# Side-chain requirements for a minibinder against a Xenorhabdus tail fiber assembly protein

Aromatic rings, exposed backbone groups and charges of both signs lie close together on the surface of this tail fiber assembly protein from Xenorhabdus. A binder must cover the nonpolar patches while supplying partners for the polar groups it takes out of water. Here a script edits a 74-residue minibinder, each time starting from the best design so far, called the parent sequence. All structures and changes in binding are computed predictions, and none is measured.

Target sequence, possibly a single domain: MSYFYSAKTNSFYPTILKQDYISANSWPDDGMEVTEDVYHEFNRQLEGKHRVAGDDGFPKWVDIPPPTIEKLQRQAKIQKYQLMNKAKENIELLQDAIDLGMATEIDKLRFNEWRKYRVMLNRVDALLPNNIQWPRVP

Starting binder: RREKLEKALALIESLEPDEPIPEEVYELLEEIGAEEEFASFFIESFAEKEGVYPNDVRDQKPIFIAALRKALKQ

Predicted structure:
């Protein structure tokens, strides 16, 4: 089976799917045909390495670099956003139970734990990702 | 429906080449597919009809993009 490799997308495309990719306007404009041996070599997982596009348009293995500060900041921002949303959802549900007189004593304790968690989480500074201490999820 | 497809496509197109498909994309597709069993079968059918669905997440991204673009045309 033959494959195309696109350096732009760092992806392999089975030639048999070429028409399907074209019909979806997704066939790469920089693709080049590669042998099945090249595909199998770079479809593997190597510990501590990842596949990147080489300057010659072929894939190559490189060491996984430590993440940049910008990448760490982005990851921290996304995580903070997701955790804040989870806290909001839990607090809203528990608040509803309290408001309706349906809350158990355990519900009231969990409500206070989630609110404390949200306060601590809000104080996390995603711009300083190397020093983050994430609060324990209740 | 169209909003969720566009959001999923935008999330995938914003990924760095070595980043895996985020769980949010699968959640969006499941929400759409729950109504019509669309997204899960669509992606599998796109690649599985030829038996070439790749195990490597980096090679799966073009399949997701193609499937989402095709769905947005409909």
């Amino acid at each position: 089976m033959s494959y195309f490799y696109s350096a732009k997308t760092n992806s392999f495309y089975p030639t048999i799917l070429k028409q399907d990719y074209i019909s979806a306007n997704s066939w790469p404009d920089d693709g080049m045909e590669v042998t099945e041996d090249v595909y199998h070599e770079f479809n593997r997982q190597l510990e501590g390495k990842h596949r990147v596009a080489g300057d010659d348009g072929f894939p190559k293995w490189v060491d996984i670099p430590p993440p940049t500060i910008e990448k760490l900041q982005r990851q921290a921002k996304i995580q903070k956003y997701q955790l804040m949303n989870k806290a909001k959802e839990n607090i809203e549900l528990l608040q509803d139970a309290i408001d309706l007189g349906m809350a158990t004593e355990i519900d009231k304790l969990r409500f206070n734990e989630w609110r404390k968690y949200r306060v601590m989480l809000n104080r996390v500074d995603a711009l300083l990702p190397n020093n983050i201490q994430w609060p324990r999820v209740p | 429906r169209r909003e969720k497809l566009e959001k999923a496509l935008a999330l995938i197109e914003s990924l760095e080449p070595d980043e895996p498909i985020p769980e949010e994309v699968y959640e969006l597709l499941e929400e759409i597919g729950a109504e019509e069993e669309f997204a899960s079968f669509f992606i599998e059918s796109f690649a599985e009809k030829e038996g070439v669905y790749p195990n490597d997440v980096r090679d799966q991204k073009p399949i997701f993009i193609a499937a989402l673009r095709k769905a947005l045309k409909q």

Initially, binder helix 4 runs across target Ser11 to Tyr13 and Tyr21 to Ser26, while helix 3 and the following loop meet target Pro14 to Tyr21. Throughout, edited residues belong to the binder and their contact partners to the target.

## 1. V52I/R58F/A66D

Loop residue Val52 rests on target Pro14. In helix 4, Arg58 lies against the like-charged Arg51 and hydrogen-bonds through its backbone to Ser11, while Ala66 contacts Tyr21. Computed against the parent sequence, V52I/R58F/A66D is negative for binding. No reliable binding geometry emerges. Placing a carboxylate against the Tyr21 ring may be costly, but the edits cannot be separated.

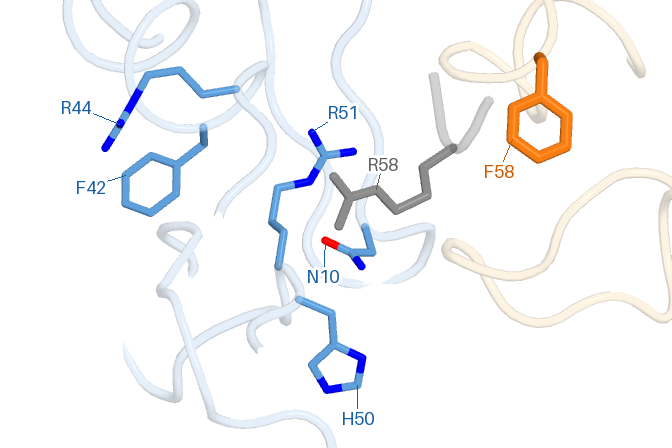
R58F overlaid on the parent pose near target Asn10, His50 and Arg51, with the old side chain gray, the new one orange and target residues blue. The close-ups each come from a single predicted structure, whose polar contacts are dashed; the text goes by what most predictions agree on, which may be fewer bonds.

## 2. F46K/A66L

Phe46 in helix 3 lies against target Asp20 and Tyr21, and Ala66 also meets Tyr21. The predicted affinity of the F46K/A66L variant comes out about even with that of the parent sequence, which is retained. Lys46 contacts Ile16, and Leu66 covers Asp20 and Tyr21. Binder Lys70 replaces Lys49 as the salt-bridge partner of Asp20, so gains and losses may cancel.

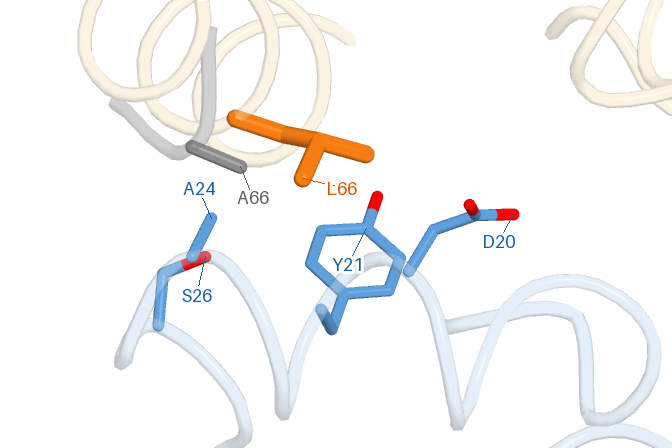
A66L beside target Asp20, Tyr21, Ala24 and Ser26.

## 3. E50K/D56W/I65L

Loop residue Glu50 contacts target Ile16 and Leu17. Asp56, also in a loop, grazes Asn43 and Arg51, and Ile65 in helix 4 grazes Ser26. The E50K/D56W/I65L variant is predicted to bind the target worse, and its placement is uncertain. Exchanging an acid near Arg51 for a bulky indole is one possible cause.

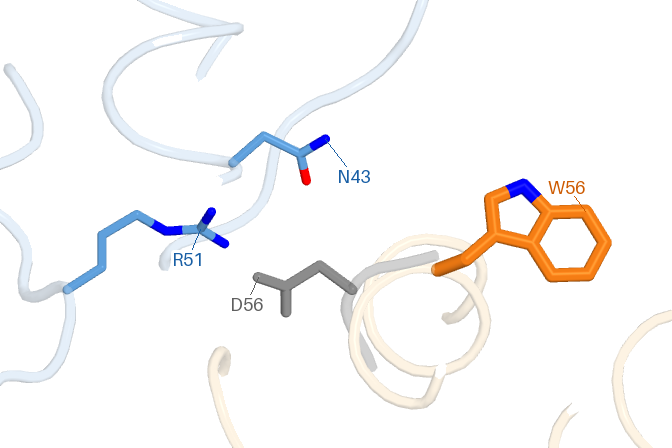
D56W overlaid on the parent pose beside target Asn43 and Arg51.

## 4. A66Y/R69L

Ala66 faces target Tyr21, and one helical turn later Arg69 hydrogen-bonds to Ser26 and the Asn25 backbone. Set against the parent sequence, the A66Y/R69L variant has inferior predicted binding, with no dependable pose. Leucine cannot supply the arginine's hydrogen bonds, and tyrosine may crowd Tyr21.

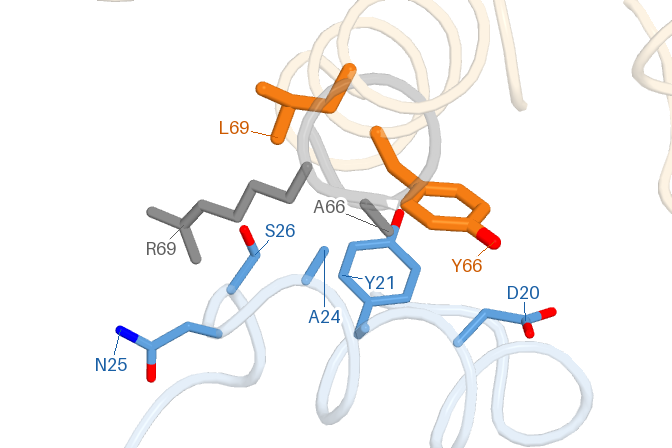
A66Y and R69L with target Asp20, Tyr21, Ala24, Asn25 and Ser26.

## 5. F46E/D59W/I63L

Phe46 covers target Asp20 and Tyr21, and Ile63 in helix 4 lightly touches Tyr21. Asp59, in the same helix, forms a salt bridge with Arg51, lies against Phe12 and hydrogen-bonds to its backbone. The F46E/D59W/I63L variant shows poorer predicted binding, and the complex is poorly defined. Loss of the well-matched aspartate could be responsible, as could a new negative charge beside Asp20.

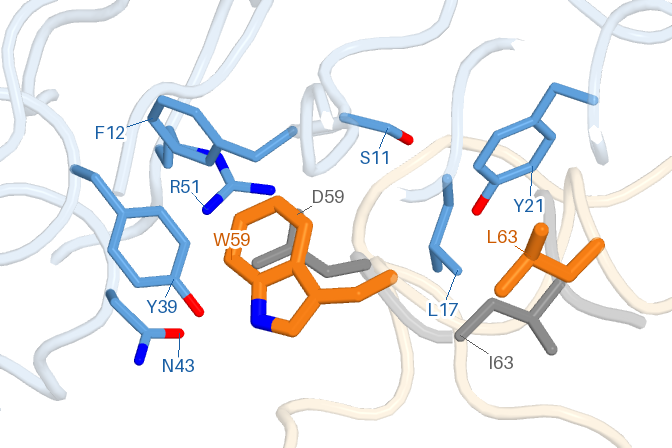
D59W and I63L overlaid on the parent pose near target Phe12, Tyr21 and Arg51.

## 6. R58E/P62L

Arg58 sits by target Ser11 and Arg51, and Pro62, within helix 4, contacts Ser11, Tyr13 and Tyr21. R58E/P62L is predicted to be unfavorable for binding, and no clear docking arrangement results. Glutamate might be expected to relieve the repulsion from Arg51, but no such benefit appears in this pair.

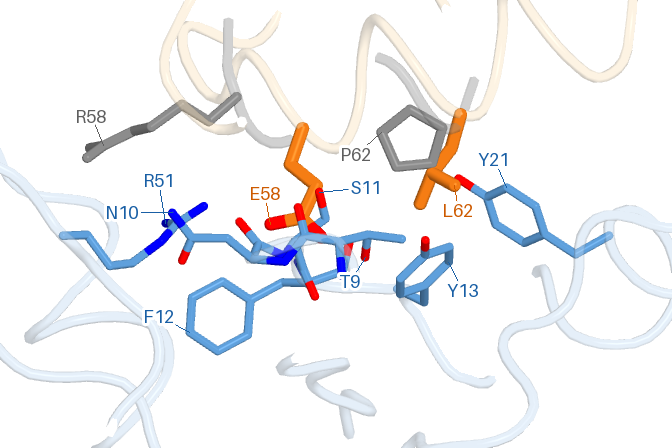
R58E and P62L overlaid on the parent pose near target Ser11, Tyr13, Tyr21 and Arg51.

## 7. P62L

This design changes only Pro62, which faces target Ser11, Tyr13 and Tyr21. Computed against the parent sequence, P62L is strongly positive for binding, and the variant becomes the new parent.

Leu62 lies against both tyrosines, and the binder shifts on the target. Binder Glu16 and Glu19 now reach Arg74, and binder Asp18 leaves His50 for a salt bridge with Lys71. The contact of binder Phe46 with Tyr21 and the salt bridge of binder Lys49 with Asp20 are lost. Proline lacks a backbone NH, so replacing it may regularize helix 4 and permit this seating. The contrast with design 6 implicates R58E in that loss.

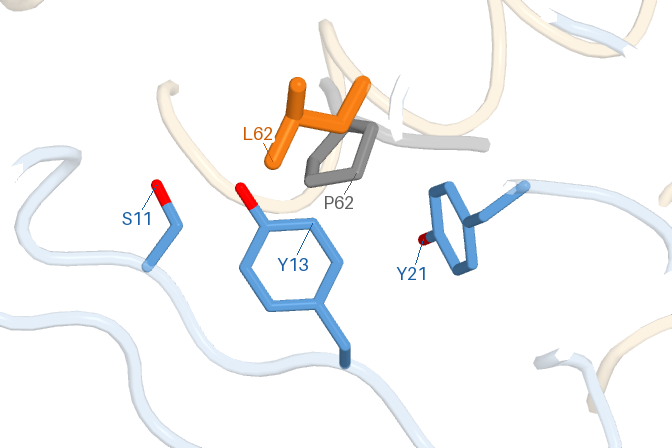
P62L against target Ser11, Tyr13 and Tyr21.

## 8. R58A/K73R

In the shifted pose, Arg58 contacts target Asn10, and Lys73, near the end of helix 4, hydrogen-bonds to the Ser23 backbone. The predicted affinity of the R58A/K73R variant comes out far behind. Arg73 keeps its hydrogen bond, but Ala58 only skims the target, and binder Arg69 loses its bond to the Ala24 backbone. Truncating Arg58 is the likelier cause, although it is not tested alone.

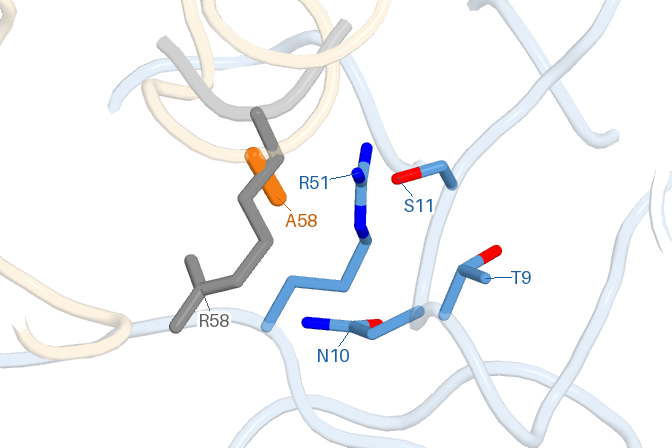
R58A near target Thr9, Asn10, Ser11 and Arg51.

## 9. I32V/S45D/N55S

Ile32 in helix 2 has no persistent partner, and Ser45 in helix 3 rests on target Leu17. Loop residue Asn55 contacts Asn43 and Gln45, with hydrogen bonds to Asn43 that involve both backbones. The I32V/S45D/N55S variant is predicted to bind the target much worse.

Val32 remains out of contact, and Asp45 leaves Leu17. Ser55 still forms hydrogen bonds but loses the asparagine's packing. A charge beside leucine and a shorter loop side chain may both weaken the fit.

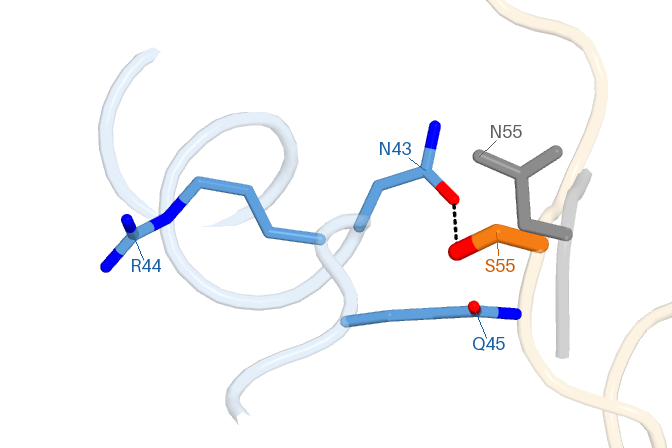
N55S beside target Asn43, Arg44 and Gln45.

## 10. R69D

Arg69 now lies against target Ala24 and hydrogen-bonds to its backbone and to Ser26. Set against the parent sequence, the R69D variant has markedly inferior predicted binding and no trustworthy pose. This single edit establishes that the prediction is sensitive to position 69. Aspartate is short and cannot donate to a backbone carbonyl, which suggests a need for a long hydrogen-bond donor, consistent with design 4.

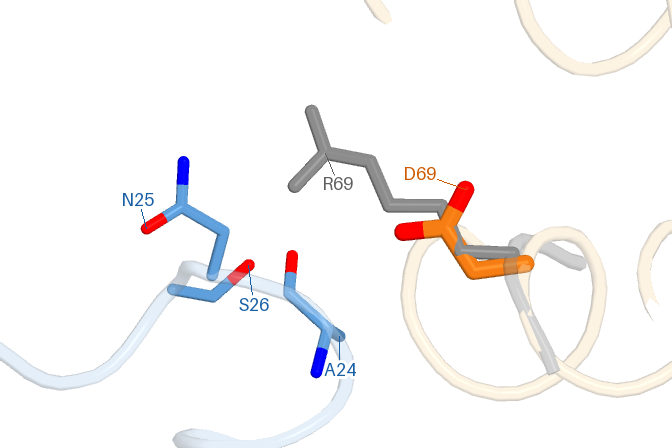
R69D overlaid on the parent pose beside target Ala24, Asn25 and Ser26.

## 11. L15N/P54R/I65M

These residues make only glancing contacts: loop Leu15 with target Arg74, loop Pro54 with Tyr39 and Asn43, and Ile65 with Ser26. The L15N/P54R/I65M variant shows much poorer predicted binding, with no settled position on the target. The contacts do not explain this, though the binder's own packing or loop shape may be disturbed.

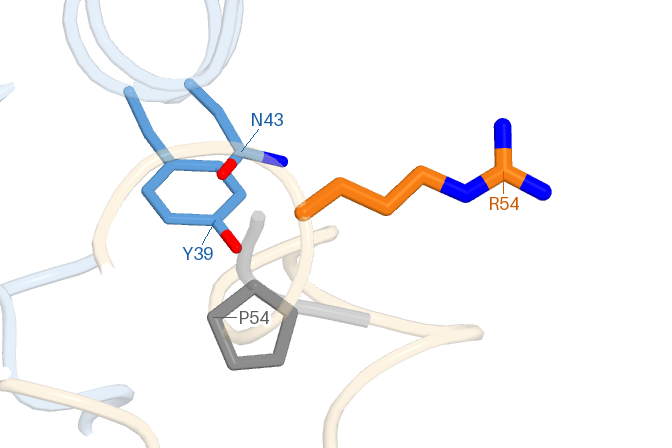
P54R overlaid on the parent pose near target Tyr39 and Asn43.

## 12. E24R/L62A

Glu24 in helix 2 hydrogen-bonds to target Tyr81, and Leu62 contacts Tyr13 and Tyr21. E24R/L62A is predicted to be roughly neutral for binding and is not carried forward. Arg24 only brushes Glu89, and Ala62 only brushes the tyrosines. Unless the edits offset each other, the gain in design 7 may owe more to removing proline than to adding leucine.

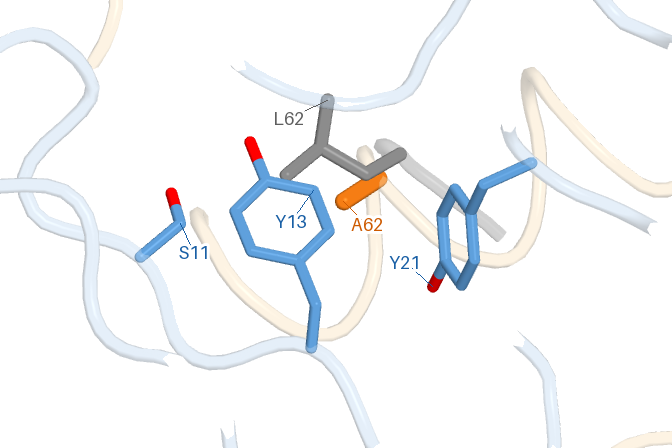
L62A facing target Ser11, Tyr13 and Tyr21.

## 13. L62W

Leu62, against target Tyr13 and Tyr21, is replaced by the largest aromatic residue. Computed against the parent sequence, L62W is essentially flat for binding, so leucine stays. Trp62 contacts Thr9, Tyr13 and Ser26, while binder Arg69 loses its bond to the Ala24 backbone. The position appears to accommodate bulk without rewarding it.

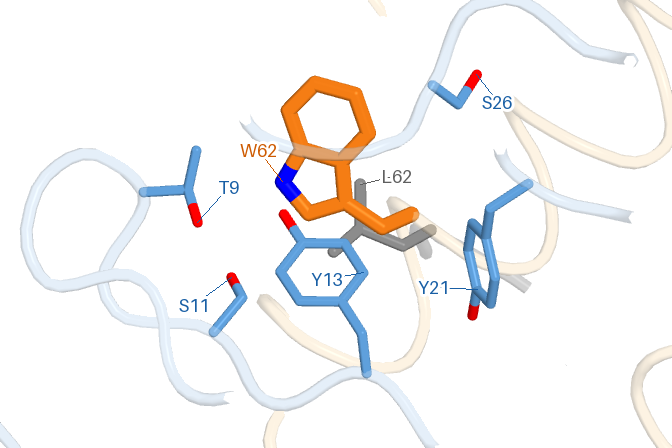
L62W among target Thr9, Ser11, Tyr13, Tyr21 and Ser26.

## 14. V52N/F64Y

Val52 now hydrogen-bonds through its backbone to target Tyr39, and Phe64 in helix 4 has no lasting target contact. The predicted affinity of the V52N/F64Y variant comes out ahead, and both edits enter the parent sequence. Asn52 keeps the backbone bond, and Tyr64 stays off the interface. The contacts therefore leave the gain unexplained, and neither edit can be credited individually.

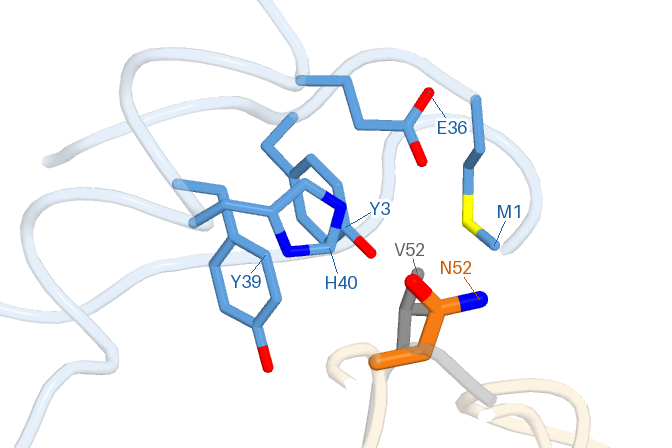
V52N near target Tyr3, Glu36, Tyr39 and His40.

## 15. E16Y/E19L

Loop residues Glu16 and Glu19 both lie against target Arg74, and Glu19 forms salt bridges with Lys71 and Arg74. The E16Y/E19L variant is predicted to bind the target worse. Neither new side chain holds a contact, and binder Arg69 loses its hydrogen bond to Ser26. Removing acids from a basic patch, particularly the salt-bridging Glu19, is a plausible cause.

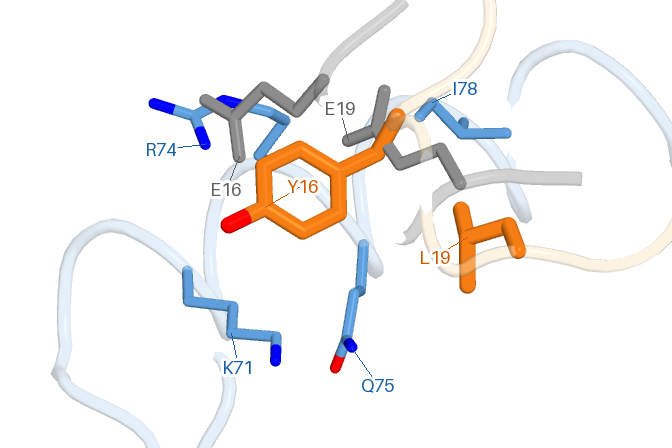
E16Y and E19L near target Lys71, Arg74, Gln75 and Ile78.

## 16. E16Q/E24L/N55H

Glu16 contacts target Arg74, Glu24 hydrogen-bonds to Tyr81, and Asn55 engages Asn43 and Gln45. Set against the parent sequence, the E16Q/E24L/N55H variant has far inferior predicted binding, and its pose is unresolved. Design 12 tolerates losing Glu24, whereas design 9 also replaces Asn55 and falls sharply. This casts suspicion on N55H without isolating it.

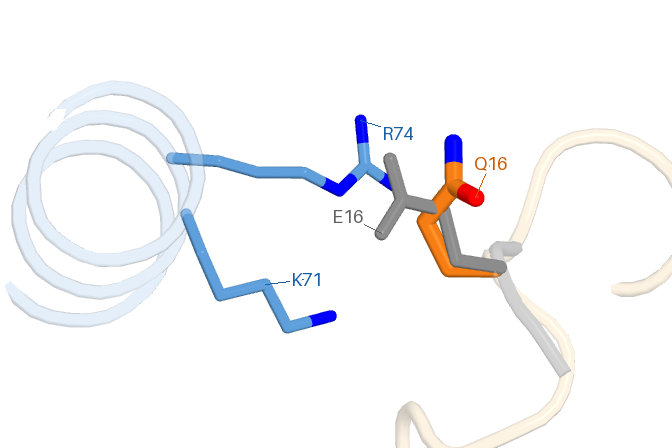
E16Q overlaid on the parent pose beside target Lys71 and Arg74.

## 17. E16W

Only Glu16, which rests on target Arg74, changes here. The E16W variant shows essentially unchanged predicted binding and is not adopted. Trp16 spreads over Glu70, Lys71 and Arg74, and this broader packing may compensate for the lost charge. An acid is evidently dispensable at position 16, which points toward Glu19 in design 15.

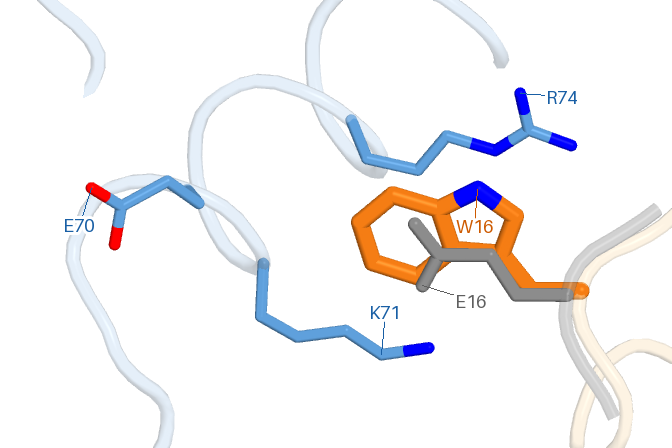
E16W against target Glu70, Lys71 and Arg74.

## 18. E27A/P54G

Glu27 in helix 2 lies near the like-charged target Glu89, and Pro54 lightly touches Tyr39 and Asn43. E27A/P54G is predicted to be strongly unfavorable for binding.

Neither replacement maintains a contact, and the binder moves. Binder Tyr53 gains contacts with Phe12, Pro14 and Tyr21, but binder Glu19, Phe46 and Asn52 lose their respective interactions with Lys71, Pro14 and Tyr39. Together with design 11, this suggests that the rigid Pro54 helps organize its loop, although neither design changes it alone.

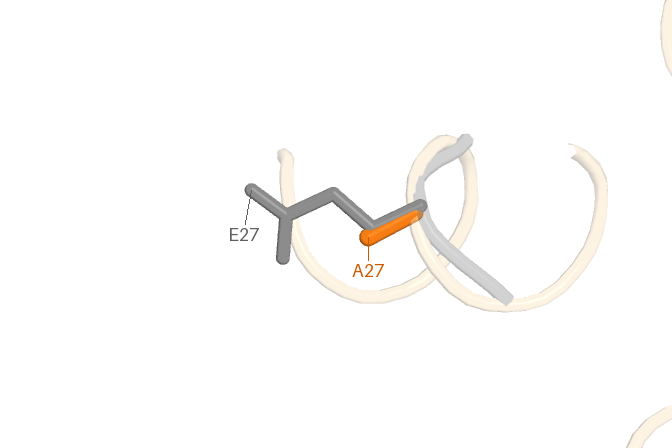
E27A with the old binder overlaid on the new pose, with no target residue close enough to be drawn.

## 19. E16W/L62Q/K70T

Glu16 contacts target Arg74, Leu62 now rests on Ser11 and Tyr13, and Lys70 in helix 4 forms a salt bridge with Asp20. Computed against the parent sequence, E16W/L62Q/K70T is positive for binding, and all three edits are kept.

Trp16 again covers Glu70, Lys71 and Arg74. Gln62 both packs against Tyr13 and hydrogen-bonds to it, while Thr70 gives up the salt bridge and only grazes Ala24. Since E16W alone is neutral, the gain seems to require at least one of the other edits. Glutamine's match to both the ring and the polar character of tyrosine is a possible explanation.

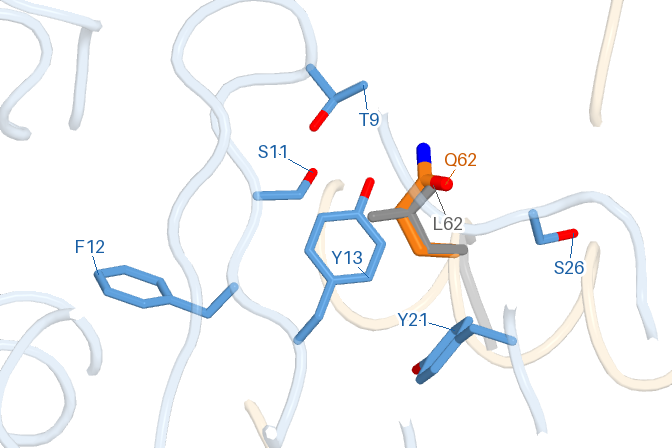
L62Q near target Ser11, Phe12, Tyr13 and Tyr21.

## What the predictions favor at this site

Design 19 is the best overall, differing from the start by E16W/V52N/P62Q/F64Y/K70T. Its modelled interface is well defined, and its predicted binding is far better than that of the starting binder.

Final binder: RREKLEKALALIESLWPDEPIPEEVYELLEEIGAEEEFASFFIESFAEKEGNYPNDVRDQKQIYIAALRTALKQ

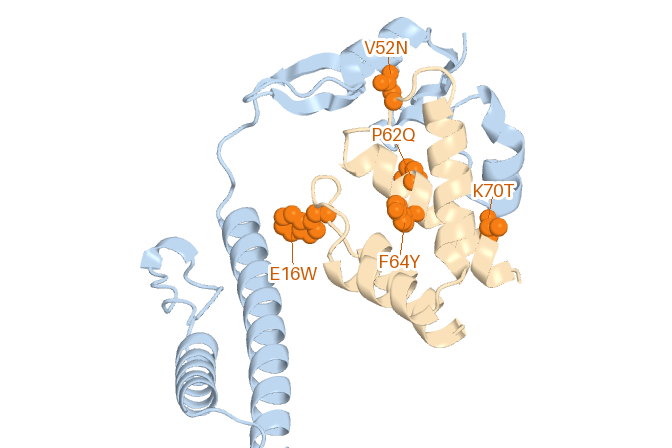
The final complex, with the target pale blue, the binder pale orange and the side chains that differ from the start as orange spheres.

The clearest evidence concerns binder helix 4. The predictions favor a residue other than proline at position 62, facing target Tyr13. Glutamine serves in the best design, and extra bulk brings no gain. They also favor a long donor, Arg69, for target Asn25 and Ser26, where aspartate is strongly disfavored. Arg58 against target Asn10 appears worth keeping, as does Asp59 for target Arg51 and the Phe12 backbone.

Support for the rest comes from combined edits and modelled contacts. Binder Phe41, Phe42 and Ala66 cover the patch around target Leu17, Asp20 and Tyr21, and binder Phe46 fits against target Tyr3, Phe12, Pro14 and Tyr39. The following loop favors a rigid Pro54 and polar residues, with Asn52 bonding to target His40, Asn55 to Asn43 and Asp56 to Arg51. The basic patch at target Lys71 and Arg74 is matched by binder Asp18 and Glu19, while position 16 accepts glutamate or tryptophan.

The predictions argue against stripping the acids from that patch, introducing carboxylates beside target Leu17 or Tyr21, and replacing binder Pro54 or Asn55. Removing an apparent like-charge repulsion, at binder position 27 or 58, yields no predicted benefit in any combination tried.